The starting design is a nanobody that rests on a largely helical surface of its target, a DUF1127 domain-containing protein from Sulfitobacter mediterraneus. All structures and outcomes here are computed rather than measured, with changes in binding inferred from how a model rates each variant's predicted interface. Residues are numbered sequentially along each chain, not by an antibody scheme.

Target sequence: MAILRSTTRAEVILDALRTFFHQTRDQLRSILKRRKVYKSTFHELARLTDRELADLGIPRSNIRRLAWEAAYDA

Starting nanobody: QVQLQESGGGLVQAGGSLRLSCAASGRISIILIMGWYRQAPGKERELVATILSGGSTNYADSVRGRFTIARDNAKNTVYLQMNSLNPEDTAVYYCNAFDIDIDRGSSEIYWGQGTQVTVSS

A model of the two together, with the target as the first chain:
Amino acid sequence: MAILRSTTRAEVILDALRTFFHQTRDQLRSILKRRKVYKSTFHELARLTDRELADLGIPRSNIRRLAWEAAYDA
Amino acid sequence: QVQLQESGGGLVQAGGSLRLSCAASGRISIILIMGWYRQAPGKERELVATILSGGSTNYADSVRGRFTIARDNAKNTVYLQMNSLNPEDTAVYYCNAFDIDIDRGSSEIYWGQGTQVTVSS
């Protein structure tokens, strides 16, 4: 090994803080993305005509449930 | 944009089985729904089966219990396992998909070109 490294107490603390920050940011991003998927899916299904929904085999009454499944169940 | 390629059709004797495949390729965002439809000569196109991205399925009454739809989301591919085939199942089978582009706020329904299934007695 060309270089010996030791981990100081400060480096341990900084690594923990950095990990916590990244984990928290990733969780928020996931929440916002799921909400965006729900809203976009609902709007796109709602814009379809009854004929287009029939072509997809979807009753208009099921649009909200399908948008929820797209965002949260997959 | 999204291209659908069906495969697996052909000639089979009554009582036999076939498995259809439909692979989606191109610029795919979220394929919410994939489905199979069929059209026999002189008839209107009819829904056979659909499957949502979450796995929920729907079947026409004429095929319930004989056909099974499944999808592989990693491959963007939908399958239709057709068992206990009879001559009335003879038709061109079409795949469709509903793709939603979340970032652009747009969506589109895509259709394949169809694959012939012929069931002989």
């Amino acid at each position: 090994m060309a270089i010996l490294r030791s981990t100081t107490r400060a480096e341990v603390i900084l690594d923990a803080l950095r990990t916590f920050f990244h984990q928290t940011r990733d969780q928020l991003r996931s929440i916002l993305k799921r909400r965006k998927v729900y809203k976009s899916t609902f709007h796109e299904l709602a814009r379809l005509t009854d004929r287009e929904l029939a072509d997809l085999g979807i009753p208009r009454s099921n649009i909200r449930r399908l948008a929820w499944e797209a965002a949260y169940d997959a | 944009q999204v291209q659908l390629q069906e495969s697996g059709g052909g000639l089979v004797q009554a009582g036999g089985s076939l498995r259809l495949s439909c692979a989606a390729s191109g610029r795919i965002s979220i394929i919410l729904i994939m489905g199979w439809y069929r059209q026999a000569p002189g008839k209107e196109r009819e829904l056979v089966a659909t499957i949502l991205s979450g796995g929920s399925t729907n079947y026409a009454d004429s095929v319930r219990g004989r056909f099974t739809i499944a999808r592989d989301n990693a491959k963007n591919t939908v399958y239709l396992q057709m068992n206990s085939l009879n001559p009335e199942d003879t038709a061109v089978y079409y795949c469709n998909a509903f793709d939603i582009d979340i970032d652009r706020g747009s969506s589109e329904i895509y259709w394949g070109q169809g694959t012939q299934v012929t069931v002989s007695s």

CDR3 makes most of the contacts. Its Ile100 and Ile102 lie along the target helix from Lys36 to Glu44, Asp103 forms a salt bridge with target Lys36, Ser107 hydrogen-bonds to target Glu44, and Phe98 packs against target Leu45, Leu48 and Leu56. Binder Tyr37 and Asn96 hydrogen-bond to the backbone of target Asp55, while Leu32 and Ile33 in CDR1 and Leu52 in CDR2 add hydrophobic contacts. This design is the current lead until a candidate outranks it.

I100Q+I102L, in CDR3, ranks far lower than the starting design. The original isoleucines cover target Lys36, Val37, Ser40, Thr41 and Glu44, whereas the candidate cannot be placed reliably on the target. Added polarity at 100 or altered branching at 102 could each disturb that fit.

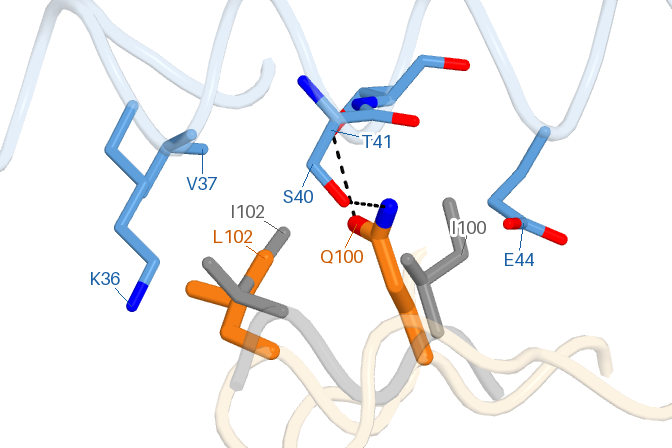
I100Q+I102L beside target Lys36, Val37, Ser40, Thr41 and Glu44, with old side chains in gray, new ones in orange and target residues in blue. Throughout, dashed lines are the polar contacts of just the one model drawn; the description keeps to bonds found in a majority of the models.

N58G, in CDR2, is predicted to impair binding severely. Binder Asn58 only grazes target Gly57, yet glycine leaves the complex without a dependable pose. So slight a contact does not explain the loss, which may instead reflect a more flexible backbone.

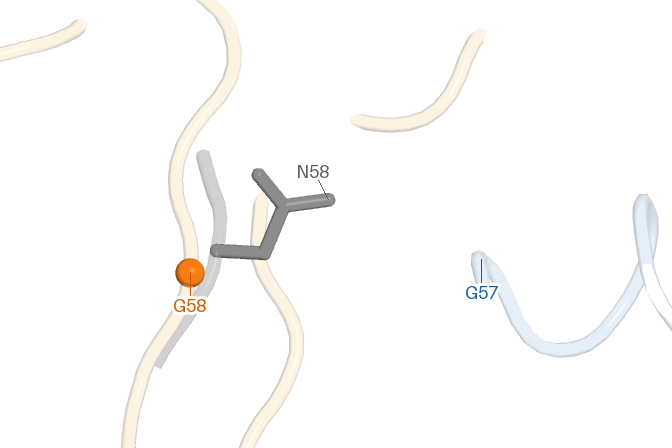
N58G near target Gly57.

S53Y+S56P, also in CDR2, scores below the current lead. The serines only brush target Ala70 and Glu69, respectively. Tyr53 finds no stable contact, Pro56 stays marginal, and binder Leu32 loses target Ala70. Either the bulky ring or the rigid proline could be responsible.

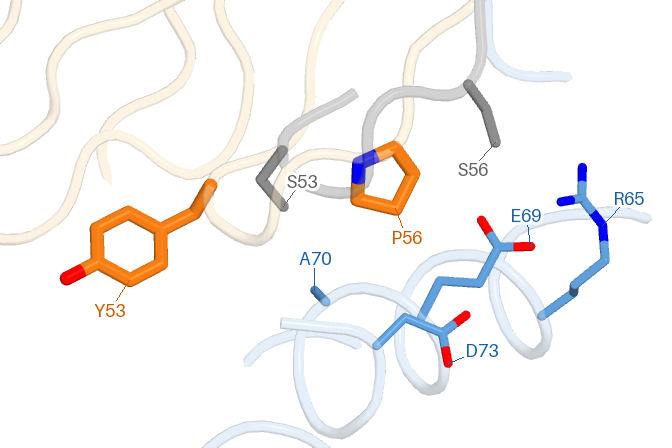
S53Y+S56P with target Arg65, Glu69, Ala70 and Asp73.

L52A is predicted to improve binding and becomes the current lead. In CDR2, Leu52 packs against target Leu66, which alanine hardly reaches. Binder Leu32, Ile33 and Ile102 also lose contact with target Ala70, Leu56 and Lys36, respectively. However, binder Ser56 now hydrogen-bonds to target Arg65 and Glu69, suggesting that the smaller side chain lets the loop settle more favorably.

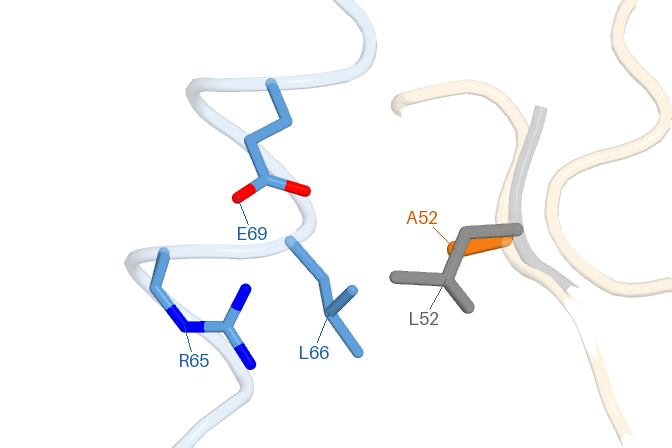
L52A among target Arg65, Leu66 and Glu69.

With G54L, the design ranks lower. Binder Gly54 sits at the edge of contact with target Glu69, while leucine presses against both Glu69 and Asp73. The hydrogen bond from binder Ser56 to Glu69 disappears, and binder Ile30 and Ile102 leave target Val37. A hydrophobic side chain between carboxylates is probably a poor exchange for these contacts.

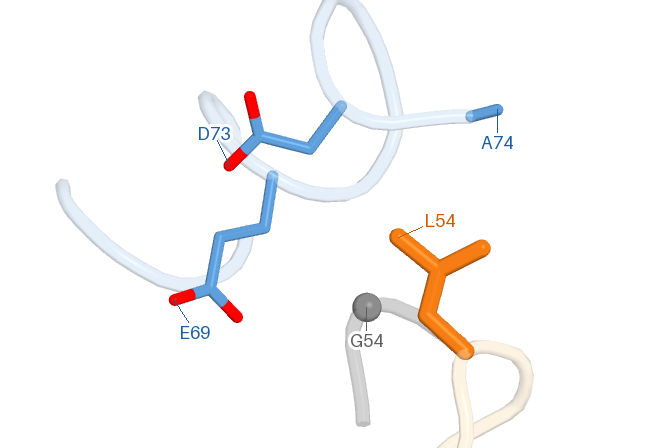
G54L with target Glu69, Asp73 and Ala74.

I30N+I100L ranks about level with the current lead and is not retained. Asn30 in CDR1 gives up the isoleucine's contact with target Val37, while Leu100 preserves the packing against target Thr41 and Glu44. Binder Tyr37 gains a hydrogen bond to the backbone of target Gly57, and binder Ile102 regains target Lys36. Both substitutions appear tolerated, although their effects could offset each other.

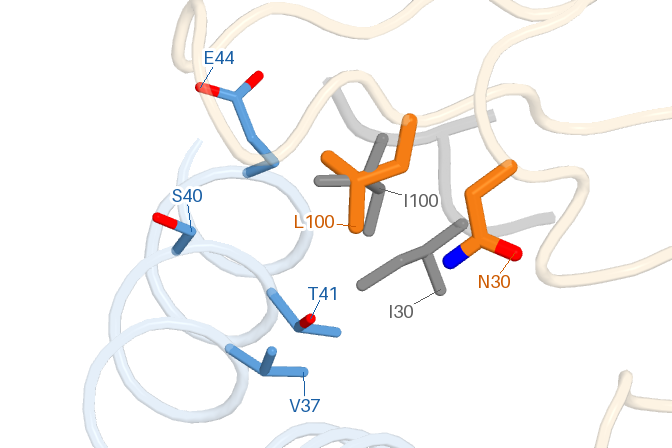
I30N+I100L with target Val37, Ser40, Thr41 and Glu44.

S56T leaves predicted binding essentially unchanged, so serine stays. Binder Ser56 hydrogen-bonds to target Arg65 and Glu69, and threonine keeps only the bond to Glu69. The shared hydroxyl seems sufficient, and the Arg65 bond dispensable.

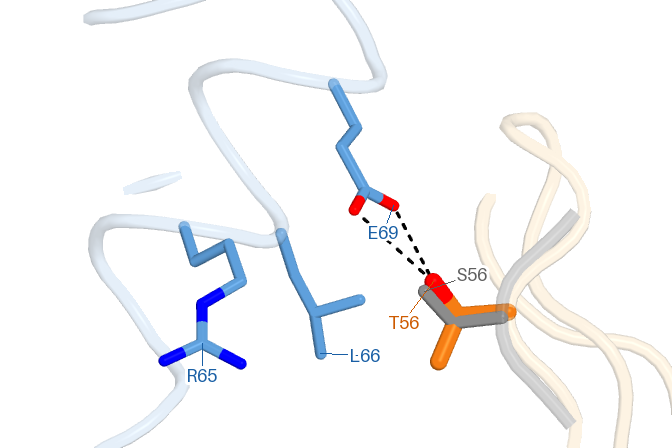
S56T near target Arg65, Leu66 and Glu69.

The S107D candidate is predicted to bind more weakly. In CDR3, Ser107 hydrogen-bonds to target Glu44, whereas aspartate brings a like charge close to it. The new side chain forms a salt bridge with target Arg47, and binder Thr50 gains a hydrogen bond to the backbone of target Leu56. Repulsion probably outweighs these gains, along with lost packing of binder Phe98 against target Leu45 and Leu48 and of binder Ile109 against Leu56.

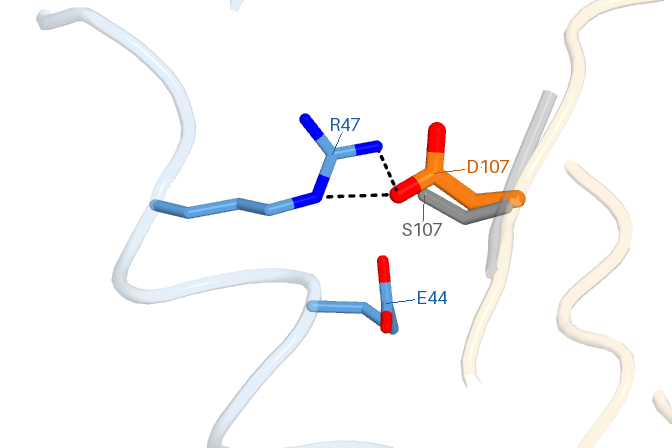
S107D with target Glu44 and Arg47.

F98W+I102Y scores far below the current lead. Trp98 keeps the phenylalanine's contacts with the target leucines and adds Glu44. Tyr102 retains target Val37 and Ser40 but trades Lys33 for Thr41, to which it hydrogen-bonds. Binder Ile30 and Ile109 lose target Val37 and Leu56, respectively. The larger rings may displace neighboring contacts, but neither can be singled out.

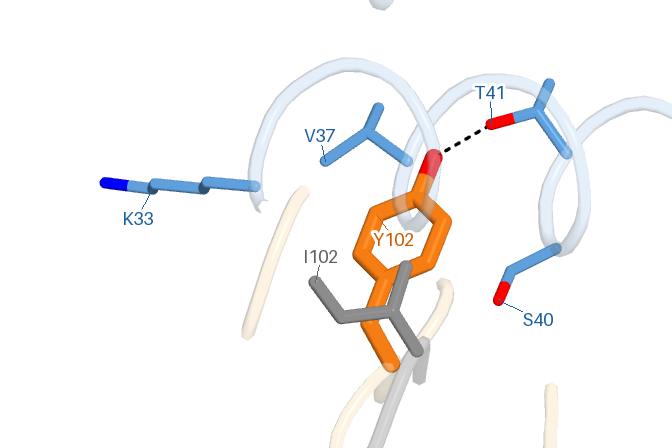
I102Y beside target Lys33, Val37, Ser40 and Thr41.

For L32S+S56G, the prediction is much weaker binding, with no reliable placement on the target. In the current lead, binder Leu32 packs against target Thr41 and Leu45, and binder Ser56 bonds to target Arg65 and Glu69. The candidate removes a hydrophobic anchor and a hydroxyl together, and either loss could matter.

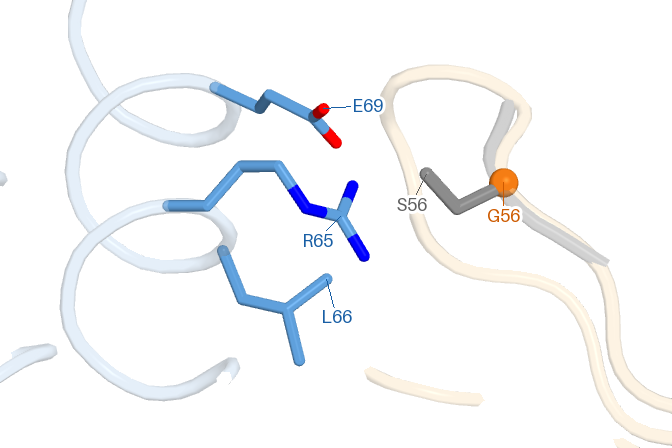
S56G near target Arg65, Leu66 and Glu69, with the variant laid onto the earlier design's pose.

T50D+S107F ranks far lower and likewise yields an uncertain pose. Thr50 in CDR2 lightly contacts target Leu56, so aspartate would put a charge beside a hydrophobic residue. Phenylalanine at 107 removes the hydroxyl that bonds to target Glu44. Both are plausible causes.

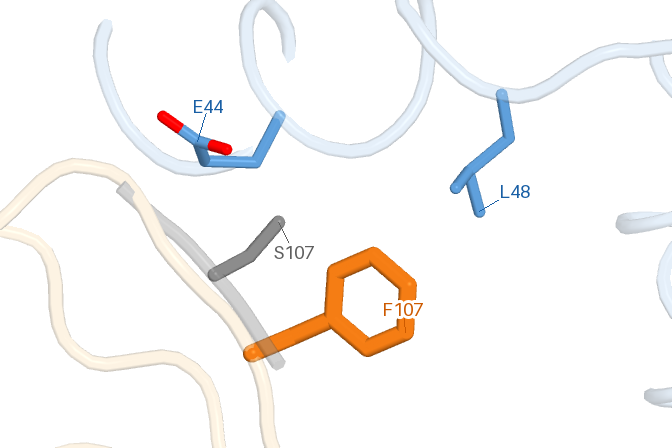
S107F with target Glu44 and Leu48.

D103N scores on a par with the current lead and is not carried forward. The salt bridge from binder Asp103 to target Lys36 becomes a hydrogen bond from asparagine. A neutral polar partner apparently serves this lysine about as well as a charged one.

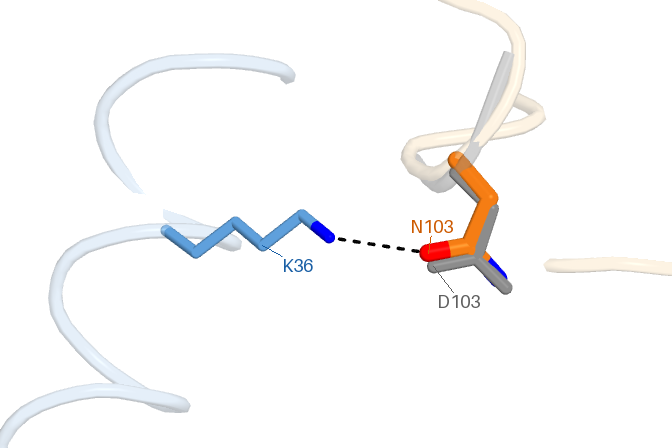
D103N beside target Lys36.

A52L+I100W is predicted to impair binding greatly. The restored Leu52 packs against target Leu66 and Glu69, while Trp100 extends the isoleucine's contacts to target Ser40 and hydrogen-bonds to Thr41. Binder Ile33 gains packing, but binder Ile30, Leu32 and Asp103 lose target Val37, Leu45 and Lys36, respectively. The added bulk may shift the nanobody, and reversing the favorable L52A probably contributes.

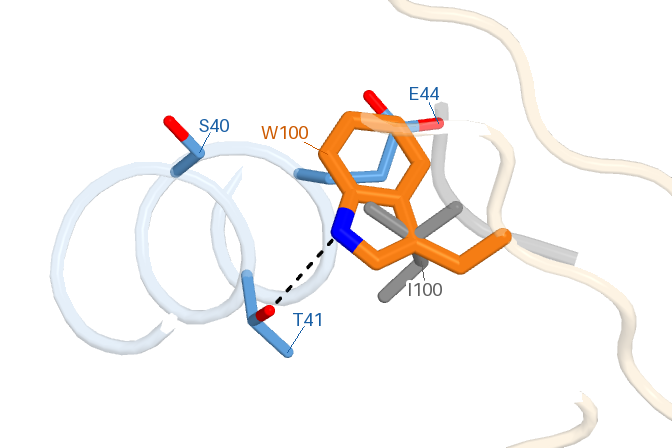
I100W with target Ser40, Thr41 and Glu44.

F98Y ranks higher and joins L52A in the current lead. Binder Phe98 packs against target Leu45, Leu48 and Leu56, and tyrosine retains Leu48 and Leu56. The ring thus still suits this hydrophobic patch, but the hydroxyl has no identified partner, and the contacts do not account for the gain.

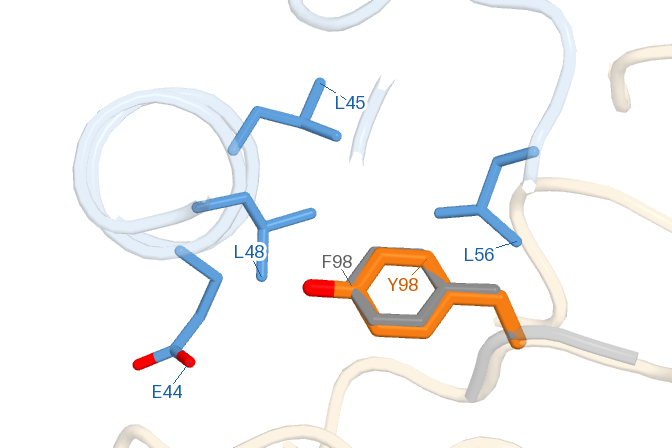
F98Y among target Glu44, Leu45, Leu48 and Leu56.

T50R+S53V makes little difference to predicted binding and is set aside. Both CDR2 positions previously had only glancing contacts. Arg50 now hydrogen-bonds to the backbone of target Asp55 and Leu56, and Val53 packs against target Glu69, Ala70 and Ala74. These gains may be canceled as binder Tyr37 loses its bond to target Asp55, Ser56 its bond to target Arg65, and Tyr98 its contact with target Leu48.

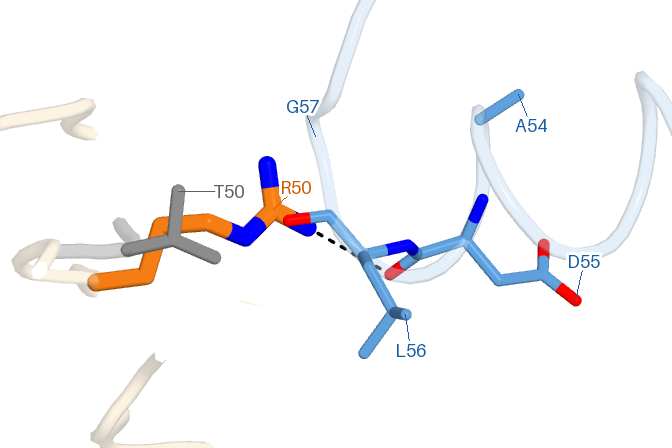
T50R beside target Ala54, Asp55, Leu56 and Gly57.

I33K, in CDR1, scores below the current lead. Lysine keeps the isoleucine's packing against target Ile58 and adds a hydrogen bond to the backbone of target Gly57, while binder Ser56 loses target Arg65. Placing a charge in this hydrophobic spot likely costs more than the new bond returns.

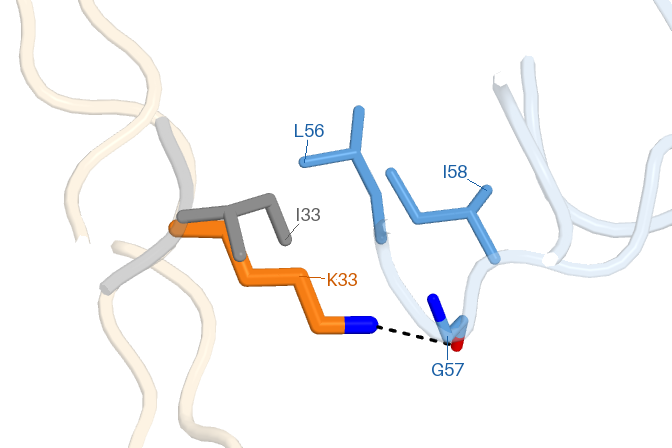
I33K with target Leu56, Gly57 and Ile58.

A52L on its own ranks lower. Leucine again packs against target Leu66, where alanine has little contact, and binder Ile33, Tyr37 and Tyr98 gain packing against target Leu56, Asp55 and Leu45, respectively. Binder Ser56 loses its bond to target Arg65, though S56T suggests that this alone is minor. The contacts leave the cause unclear, but alanine is preferred with either phenylalanine or tyrosine at 98.

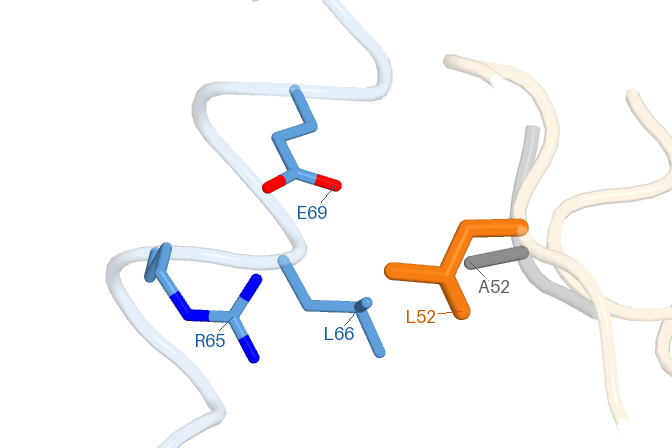
A52L near target Arg65, Leu66 and Glu69.

N96E+I109R, in CDR3, is predicted to bind more tightly and becomes the current lead. Arg109 preserves the isoleucine's packing against target Leu56 and adds a salt bridge with target Asp55. Glu96, like the asparagine it replaces, only skims Leu56. Binder Asn58 gains packing against target Gly57, while binder Tyr98 loses target Leu48. The salt bridge is a plausible source of the gain, but neither substitution is tested alone.

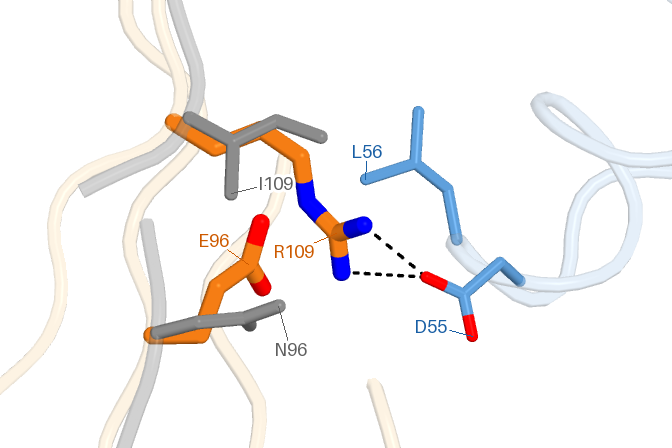
N96E+I109R with target Asp55 and Leu56.

The best design overall carries L52A+N96E+F98Y+I109R. It ranks far higher than the starting design, and its interface is predicted with confidence.

Final nanobody: QVQLQESGGGLVQAGGSLRLSCAASGRISIILIMGWYRQAPGKERELVATIASGGSTNYADSVRGRFTIARDNAKNTVYLQMNSLNPEDTAVYYCEAYDIDIDRGSSERYWGQGTQVTVSS

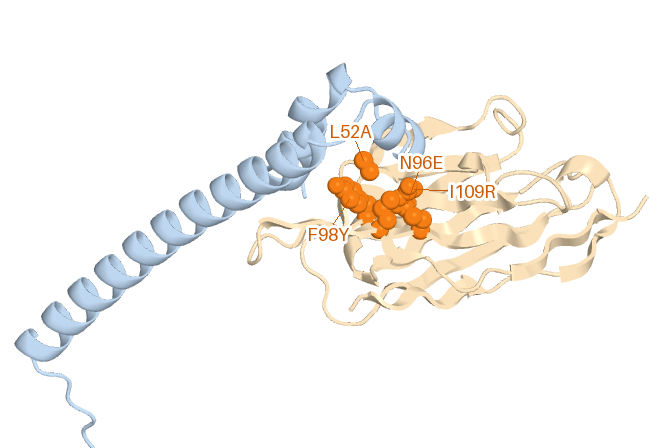
The final complex, with the target in pale blue, the binder in pale orange and the side chains that differ from the start as orange spheres.

For this target, the predictions favor medium-sized aliphatic side chains at binder positions 100 and 102 along the helix bearing target Val37 and Thr41, leucine at 32 against target Thr41 and Leu45, and isoleucine at 33 against target Ile58. Around target Leu56 and Asp55, they favor tyrosine at 98 and arginine at 109, the latter tested only with Glu96, while binder Tyr37 and Thr50 bond to the target backbone. Polar contacts are well served by serine at 107 for target Glu44, aspartate or asparagine at 103 for target Lys36, and serine or threonine at 56 near target Arg65 and Glu69. In CDR2, the predictions also favor alanine at 52, glycine at 54 and asparagine at 58.

They disfavor a negative charge at 107, lysine at 33, leucine at 52 or 54, and glycine at 58. Large aromatic replacements at 100, 102 and 107, and tryptophan at 98, also fare poorly, although each appears only alongside another substitution. Extra contacts alone do not predict tighter binding here, and the candidates that rank higher either reduce bulk or add polar groups while keeping hydrophobic packing against the target.